The target is a bacterial microcompartment domain-containing protein from Bacillota, or possibly one domain of it: MLTTRLIRAPRPGTTAMLLRRMVPAARQAVEGRRFDAVGLVQTDLPSLFYFADVGQKAGDVVAVEISGNCPQHISTVAFFGDTAAVGAALAAVEAAGARSEKK

The starting binder is a nanobody of 120 residues: QVQLVESGGGLVQPGGSLRLSCAASGFTVKSHIMTWVRQAPGKGPEWIAVILPSGEILRTDSTKGRFTISRDNAKNTLYLQMTSLKPEDTALYYCAKIDPDRDRPSKRYRGPGTQVTVSS

Predicted complex (target, then binder):
């Protein structure tokens, strides 16, 4: 179970919703950085840490955990960065997820 | 051995155009995530465009569609077509192959870059 989404040129309201769902230190990291896209990855918690690392190795992004009301231990990571960097991060995550499911 | 060599940079007047090339050897460009990145003095790297193995392209909004990534799989070469150049585009431009490493720090192969200078 792996869900990914790419948000290009997020509207200010979308960005605000995400910023409210991260801890203050993470918010500072995102606000101190230029970005024009957000990549979202949602999966179970152990897989989320793995894919967060995969994405960060593939693209120059800031990765932050997004808080939410999830009763089944499903969690979300957001990648913030240039559209190309976020695209690379998500593509790498998707490839890694496909390999895991087929094994 | 993986190698990337950029060319096509230089001095150009505002409004001009350049086509940057990235000749790749030691791997197949089509099979990898490839990107163009620029770095201006005193600034962090800016990822301009990426092309995926599928052929899907993603570009940064900051260039407002003036820059287009492409590849020629027969020549194993990546391109960046730049138009309507502005002084703000002055930077070192380099291509990179994305290859995350499971065991150690990421293996991100880049070339030495080609300088683009936009000035009157």
């Amino acid at each position: 179970m792996l869900t990914t989404r790419l948000i290009r040129a997020p509207r200010p309201g979308t960005t605000a919703m995400l910023l409210r769902r991260m801890v203050p230190a993470a918010r500072q990291a995102v606000e101190g950085r230029r970005f024009d896209a957000v990549g979202l990855v949602q999966t179970d918690l152990p897989s989320l840490f793995y894919f967060a690392d995969v994405g960060q190795k593939a693209g120059d992004v800031v990765a932050v955990e997004i808080s939410g009301n999830c009763p089944q231990h499903i969690s979300t990571v957001a990648f913030f960065g240039d559209t190309a960097a976020v695209g690379a991060a998500l593509a790498a995550v998707e490839a890694a997820g496909a390999r895991s499911e087929k094994k | 051995q993986v190698q990337l060599v950029e060319s096509g940079g230089g001095l150009v007047q505002p409004g001009g155009s350049l086509r940057l090339s990235c000749a790749a050897s030691g791997f197949t460009v089509k099979s990898h995530i490839m990107t163009w990145v620029r770095q201006a003095p005193g600034k962090g790297p800016e990822w301009i465009a990426v092309i995926l193995p599928s052929g899907e392209i993603l570009r940064t909004d900051s260039t407002k569609g003036r820059f287009t990534i492409s590849r020629d799989n027969a020549k194993n070469t990546l391109y960046l077509q730049m138009t309507s150049l502005k002084p703000e585009d002055t930077a070192l431009y380099y291509c990179a192959k994305i290859d995350p490493d499971r065991d150690r720090p990421s293996k991100r192969y880049r070339g030495p870059g080609t300088q683009v200078t936009v000035s009157s």

The site is largely helical. One stretch of the target carries V54, K57 and A58, and another, rich in alanine, runs from T83 to R99. Strand residues L6 and R8 and the loop aspartates D36, D60 and D82 also take part. At the start, the binder's I33, V50 and L52 rest on the alanine-rich stretch, its framework W47 covers target G59, D60, A84 and A85, and its CDR3 meets target K57 and A58.

Numbering is sequential along each chain and follows no antibody scheme. All structures and binding effects here are computed predictions, and none has been measured. Each mutant is compared with its parent, the best design so far.

We begin with V to M at position 50, in CDR2, where the valine sits against target A84. Predicted binding is much weaker, and the valine stays. The model cannot place this mutant reliably, but a longer side chain plausibly lacks room so close to the helix.

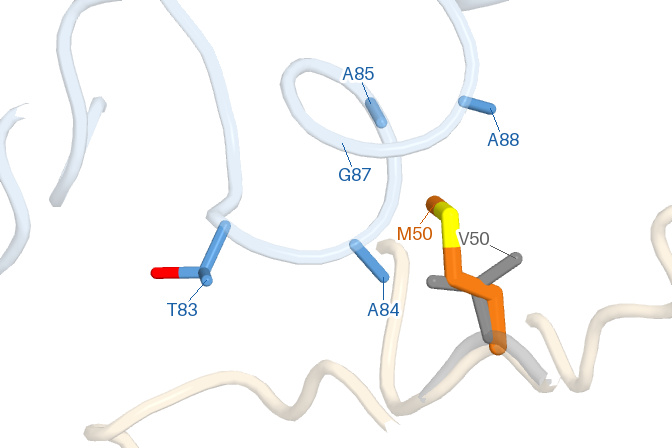
V to M at position 50, laid onto the parent's pose near target A84 and A88, with the old side chain gray, the new one orange and target residues blue. The close-ups each come from a single predicted structure, whose polar contacts are dashed; the text follows the consensus of the predictions, so the two can differ.

The next mutant combines L to Y at position 58 with P to V at position 100. In CDR2, L58 touches target L6, T83 and G87, while P100 in CDR3 touches target K57 and A58. This is a better predicted binder and becomes the parent. Y58 keeps target L6 and G87, V100 lies on target A92, and binder R102 gains contact with target R99. The broad ring or a loop freed from proline could be responsible, and the pair does not separate them.

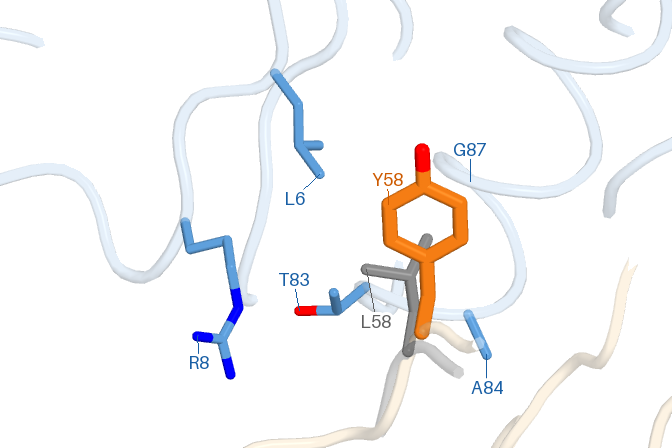
L to Y at position 58, with target L6, R8, T83 and G87.

Y to H at position 58 changes the ring that lies on target L6 and G87. Predicted affinity falls sharply. No dependable pose emerges; perhaps the smaller, more polar histidine covers this nonpolar patch poorly.

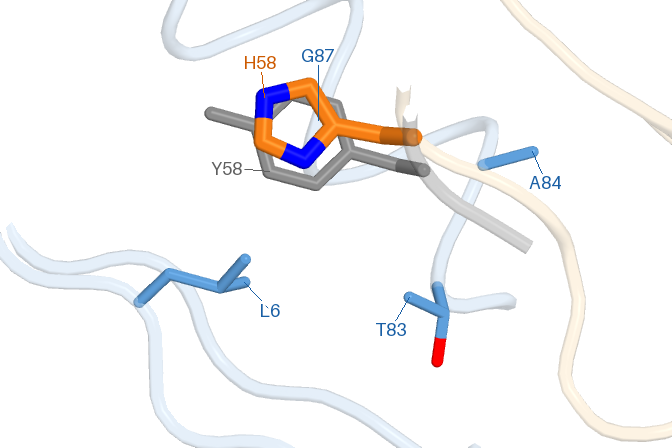
Y to H at position 58, beside target L6 and G87.

In CDR3, I to M at position 98 replaces a side chain resting on target A58. By the model, the mutant is far less likely to bind. Its placement is uncertain, but since both residues are hydrophobic, isoleucine's compact, branched shape probably matters.

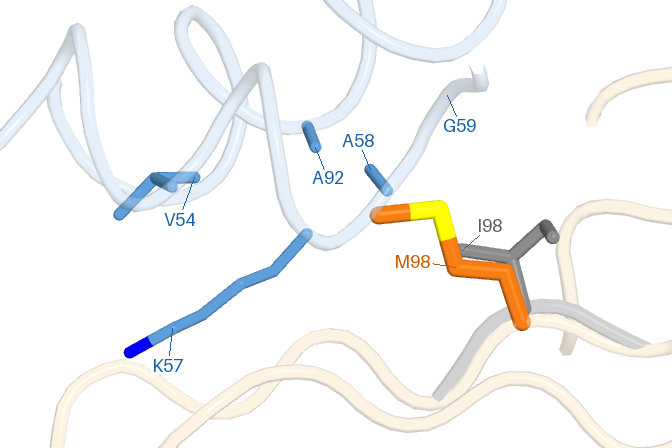
I to M at position 98, laid onto the parent's pose near target K57, A58 and A92.

R to Y at position 59 alters a CDR2 residue that only grazes target T83. Predicted binding is about the same, and the parent is kept. Tyrosine also just brushes T83, and binder D61 gains packing against target D36. Position 59 seems too peripheral for this exchange to matter.

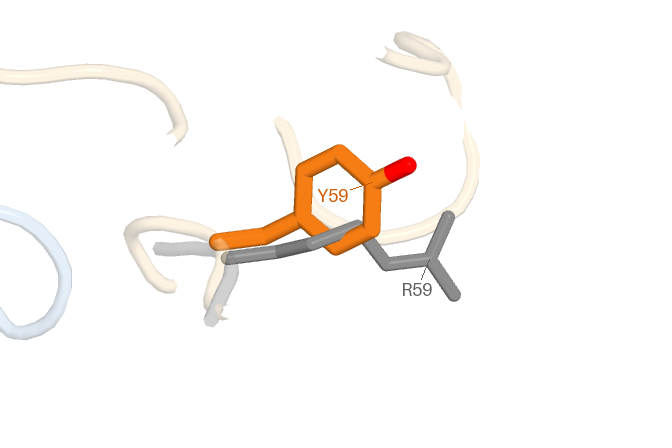
R to Y at position 59, with no target residue close enough to draw.

Now take V to Y at position 50 together with P to K at position 105. The valine contacts target A84, and the CDR3 proline contacts target K57. The result is a much poorer predicted binder, with no trustworthy pose. Crowding at position 50 would agree with the methionine result there, although the lysine may contribute.

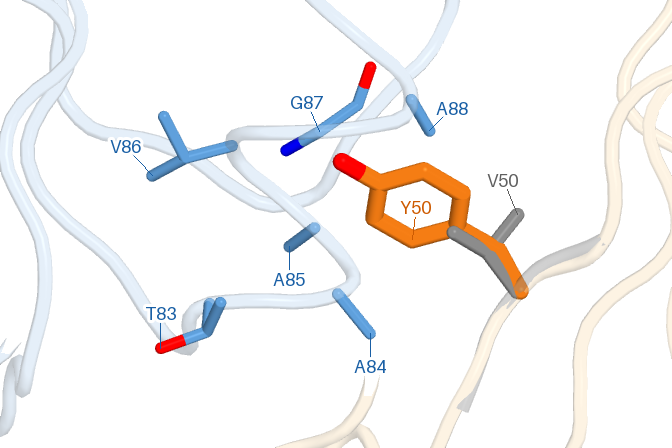
V to Y at position 50, laid onto the parent's pose near target A84, G87 and A88.

P to W at position 105 changes only the proline lying against target K57. This is expected to hurt. Tryptophan finds no stable contact and the pose shifts: binder I33 leaves target A88, and W47 and T60 lose hydrogen bonds to target D82 and D36, respectively. New packing elsewhere, including binder V100 on target V54, apparently fails to compensate.

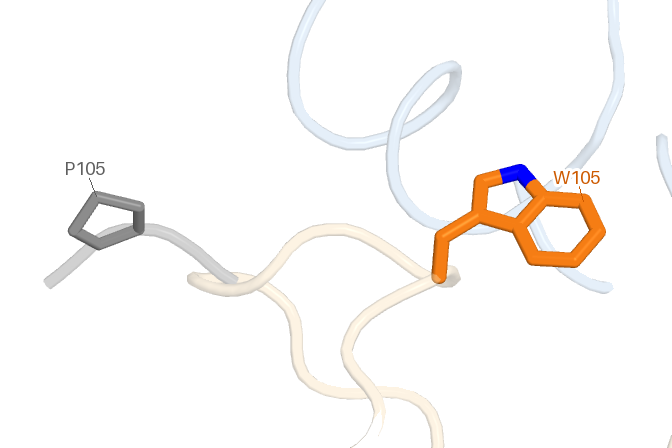
P to W at position 105, with the parent laid onto the new pose and no target residue near enough to draw.

P to G at position 105 replaces the same proline, again at its contact with target K57. Predicted affinity rises, and the glycine is carried forward. G105 only skims target Y50 and V54, and binder R102 leaves target R99, but neighboring S106 gains a hydrogen bond to the backbone of target V54. Glycine's flexibility probably lets the loop settle more comfortably, so a residue can matter while touching very little.

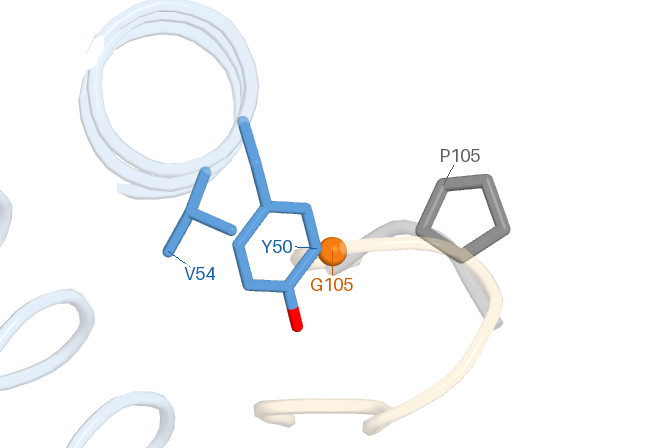
P to G at position 105, with the parent laid onto the new pose, near target Y50 and V54.

Another mutant pairs R to D at position 59 with S to F at position 106. R59 lightly touches target R8 and T83, while S106 bonds to the backbone of target V54 and nestles against V54, K57 and A58. Predicted binding is far weaker, and the model settles on no clear arrangement. Phenylalanine may be too large for the serine's niche, though the charge reversal at 59 could also be costly.

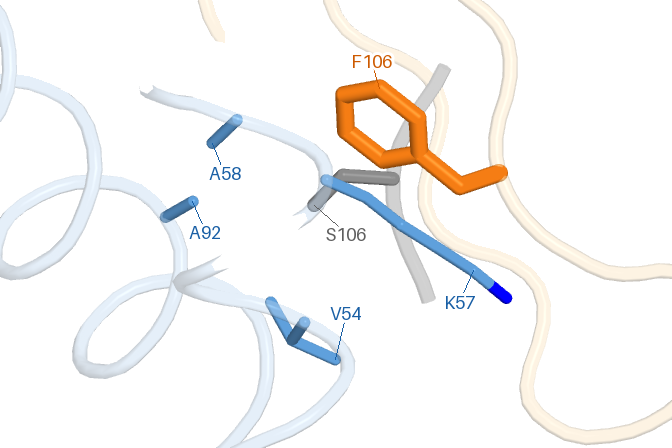
S to F at position 106, among target V54, K57, A58 and A92.

S to K at position 31 comes with R to M at position 108. S31, in CDR1, has no regular partner, whereas R108, in CDR3, bonds to the backbone of target K57 and lies against K57 and A58. The mutant is a poorer predicted binder. K31 makes no lasting contact, and M108 scarcely reaches target K57. Despite new hydrogen bonds elsewhere, binder I33 loses target A88 and W47 loses target D82. Methionine's inability to supply arginine's hydrogen bond is the likelier cause, but it is not tested alone.

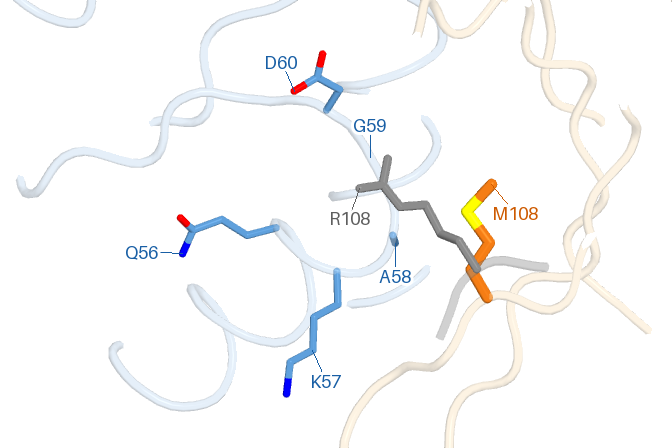
R to M at position 108, near target K57, A58 and D60.

K to S at position 30 concerns another CDR1 residue without a consistent target contact. Predicted affinity is essentially unchanged, and the substitution is not kept. Binder Y58 picks up target R8, but the serine itself has no steady partner, which probably explains the tolerance.

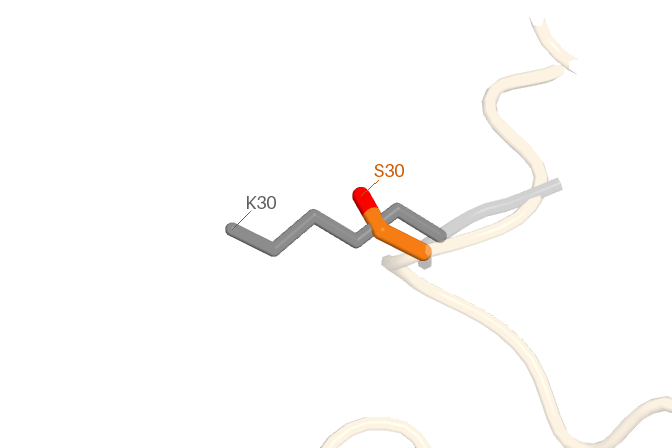
K to S at position 30, with no target residue within drawing range.

Y to F at position 58 removes the hydroxyl from the ring on target L6 and G87. The model finds binding about equally likely, so tyrosine stays. Phenylalanine covers target L6, R8, T83 and G87. Read alongside histidine, this suggests that a largely nonpolar ring suits the patch and the hydroxyl is dispensable.

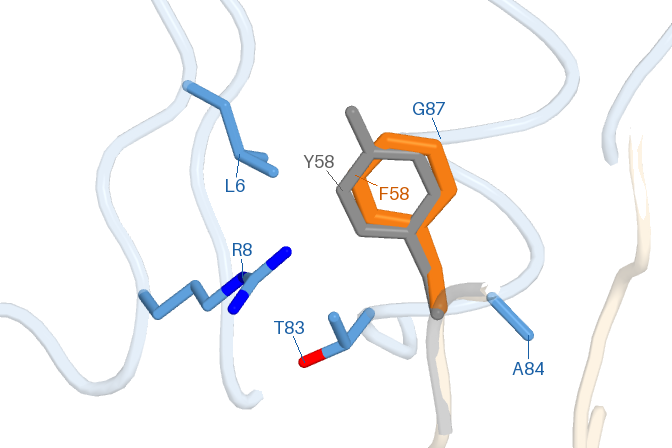
Y to F at position 58, with target L6, R8, T83 and G87.

Consider S to W at position 106, where serine sits against target V54, K57 and A58 and bonds to the V54 backbone. Predicted affinity drops steeply. Tryptophan still touches K57 and A58 but loses V54. Binder I33 parts from target A88 and W47 from target D82, although D101 gains a salt bridge to target R99. The large ring seems to disturb the fit well beyond its own position.

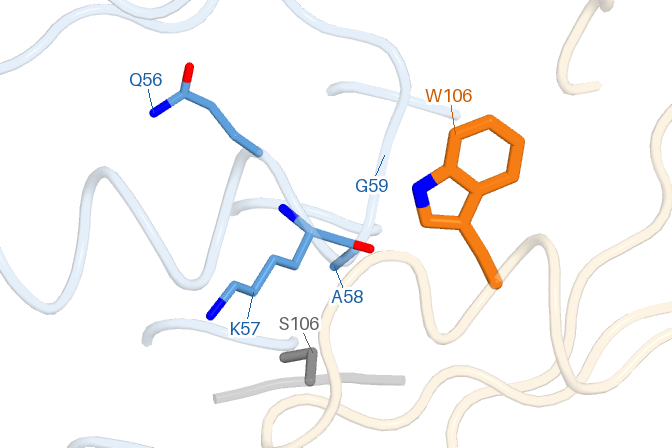
S to W at position 106, with the parent laid onto the new pose, near target K57 and A58.

S to R at position 106 and R to M at position 108 together replace the residues bonded to the target backbone at V54 and K57. This is expected to hurt badly. Without a reliable pose, we can only infer that bulk at 106 compounds the loss of arginine at 108.

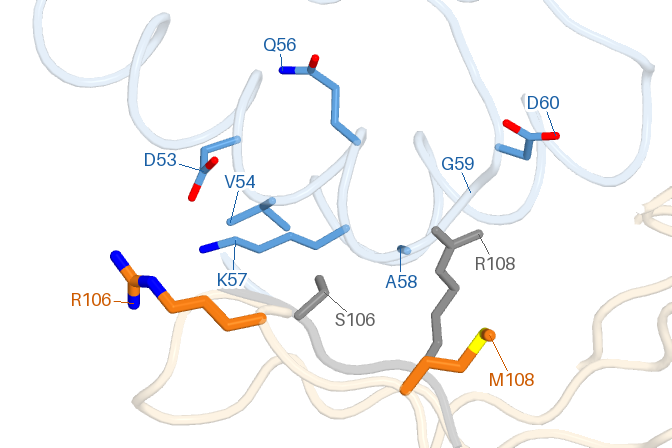
S to R at position 106 and R to M at position 108, near target V54, K57, A58 and D60.

R to W at position 108 exchanges the arginine on target K57 and A58 for an aromatic residue. Modelled binding is much weaker. Tryptophan keeps both the K57 backbone bond and the A58 contact, so that hydrogen bond is evidently not sufficient. The interface rearranges: binder W47 gains target A58 but loses its bond to target D82, and I33 leaves target A88 and A92. Arginine's slender shape, or its positive charge near target D60, may be what is missing.

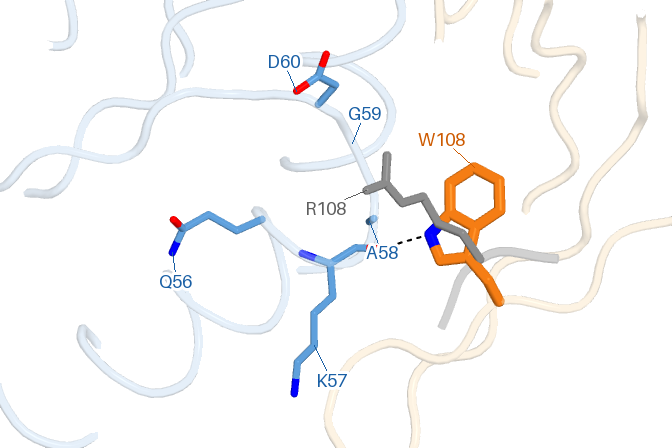
R to W at position 108, alongside target K57, A58 and D60.

R to S at position 108 puts a short polar residue in place of that same contact with target K57 and A58. The mutant is far less likely to bind, by the model, and has no well-defined pose. Serine presumably lacks the necessary reach as well as the charge.

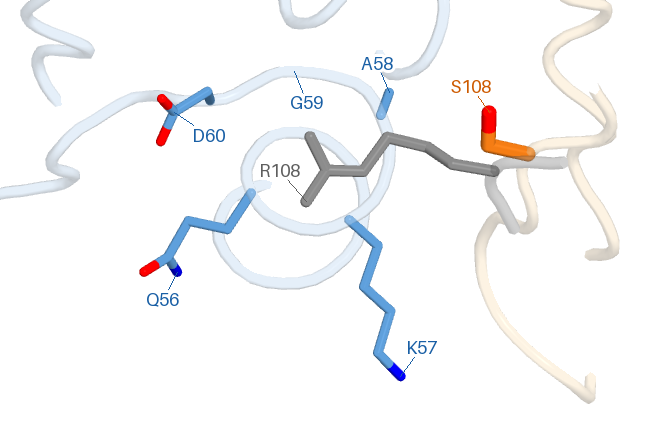
R to S at position 108, with target Q56 through D60.

Y to H at position 58 is now joined with S to R at position 106. The tyrosine covers target L6 and G87, and the serine meets target V54, K57 and A58. Computed affinity falls a long way, and the binder cannot be placed with confidence. Histidine has a similar effect alone, so this pair says little about the arginine.

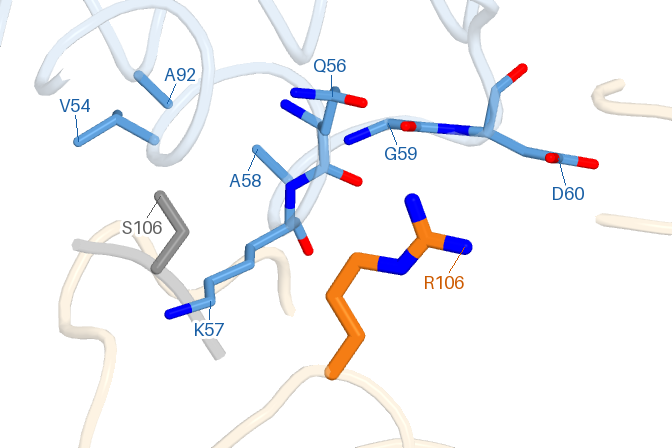
S to R at position 106, laid onto the parent's pose near target V54, K57 and A58.

V to Y at position 100 accompanies S to W at position 106. In this parent, V100 lies along target A92, A95 and A96 and makes a backbone hydrogen bond to target R99, while S106 faces target V54, K57 and A58. This is a far poorer predicted binder, with no convincing placement. The tryptophan alone could account for that, leaving the tyrosine's effect unknown.

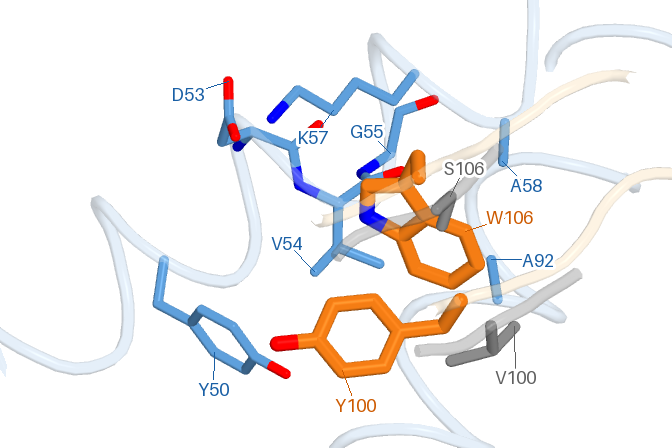
S to W at position 106 and V to Y at position 100, laid onto the parent's pose near target V54, K57, A58 and A92.

S to A at position 106 removes the hydroxyl from the serine that bonds to the backbone of target V54. Predicted binding is stronger, and the alanine is kept. It gives up the hydrogen bond but still fits against target V54, K57 and A58. Elsewhere, binder W47 gains a hydrogen bond to target D60, and binder T60 meets target D82 and bonds to the A84 backbone. A small, snug side chain appears to count for more here than a polar one.

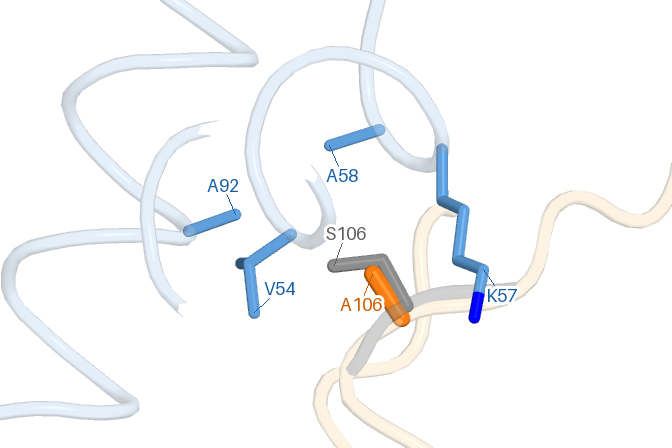
S to A at position 106, among target V54, K57, A58 and A92.

That mutant is the best of the series and a far better predicted binder than the start: QVQLVESGGGLVQPGGSLRLSCAASGFTVKSHIMTWVRQAPGKGPEWIAVILPSGEIYRTDSTKGRFTISRDNAKNTLYLQMTSLKPEDTALYYCAKIDVDRDRGAKRYRGPGTQVTVSS

It carries L to Y at position 58, P to V at position 100, P to G at position 105 and S to A at position 106, and its interface is modelled with confidence.

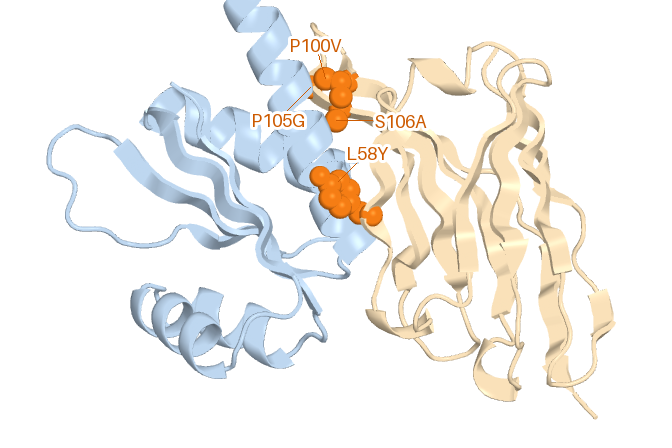
The whole final complex, with the target pale blue, the binder pale orange and the side chains that differ from the start as orange spheres.

For this target, the predictions favor close-fitting hydrophobic side chains over the alanine-rich surface. Binder I33, V50, L52 and V100 cover the stretch from target A84 to A96, and I98 sits on target A58. At binder position 58, tyrosine or phenylalanine suits the patch around target L6 and G87. In CDR3, the predictions favor glycine at 105, alanine at 106 and arginine at 108, which in the final model bonds to the backbone of target K57 and forms a salt bridge with target D60. The framework shares the interface, with W47 and T60 around target D82 and A84, and E46 paired with target R34.

The predictions argue against larger residues at binder positions 50, 105 and 106, histidine at 58, methionine at 98 and replacement of R108. Positions 30 and 59 accept serine and tyrosine, respectively, with no predicted gain.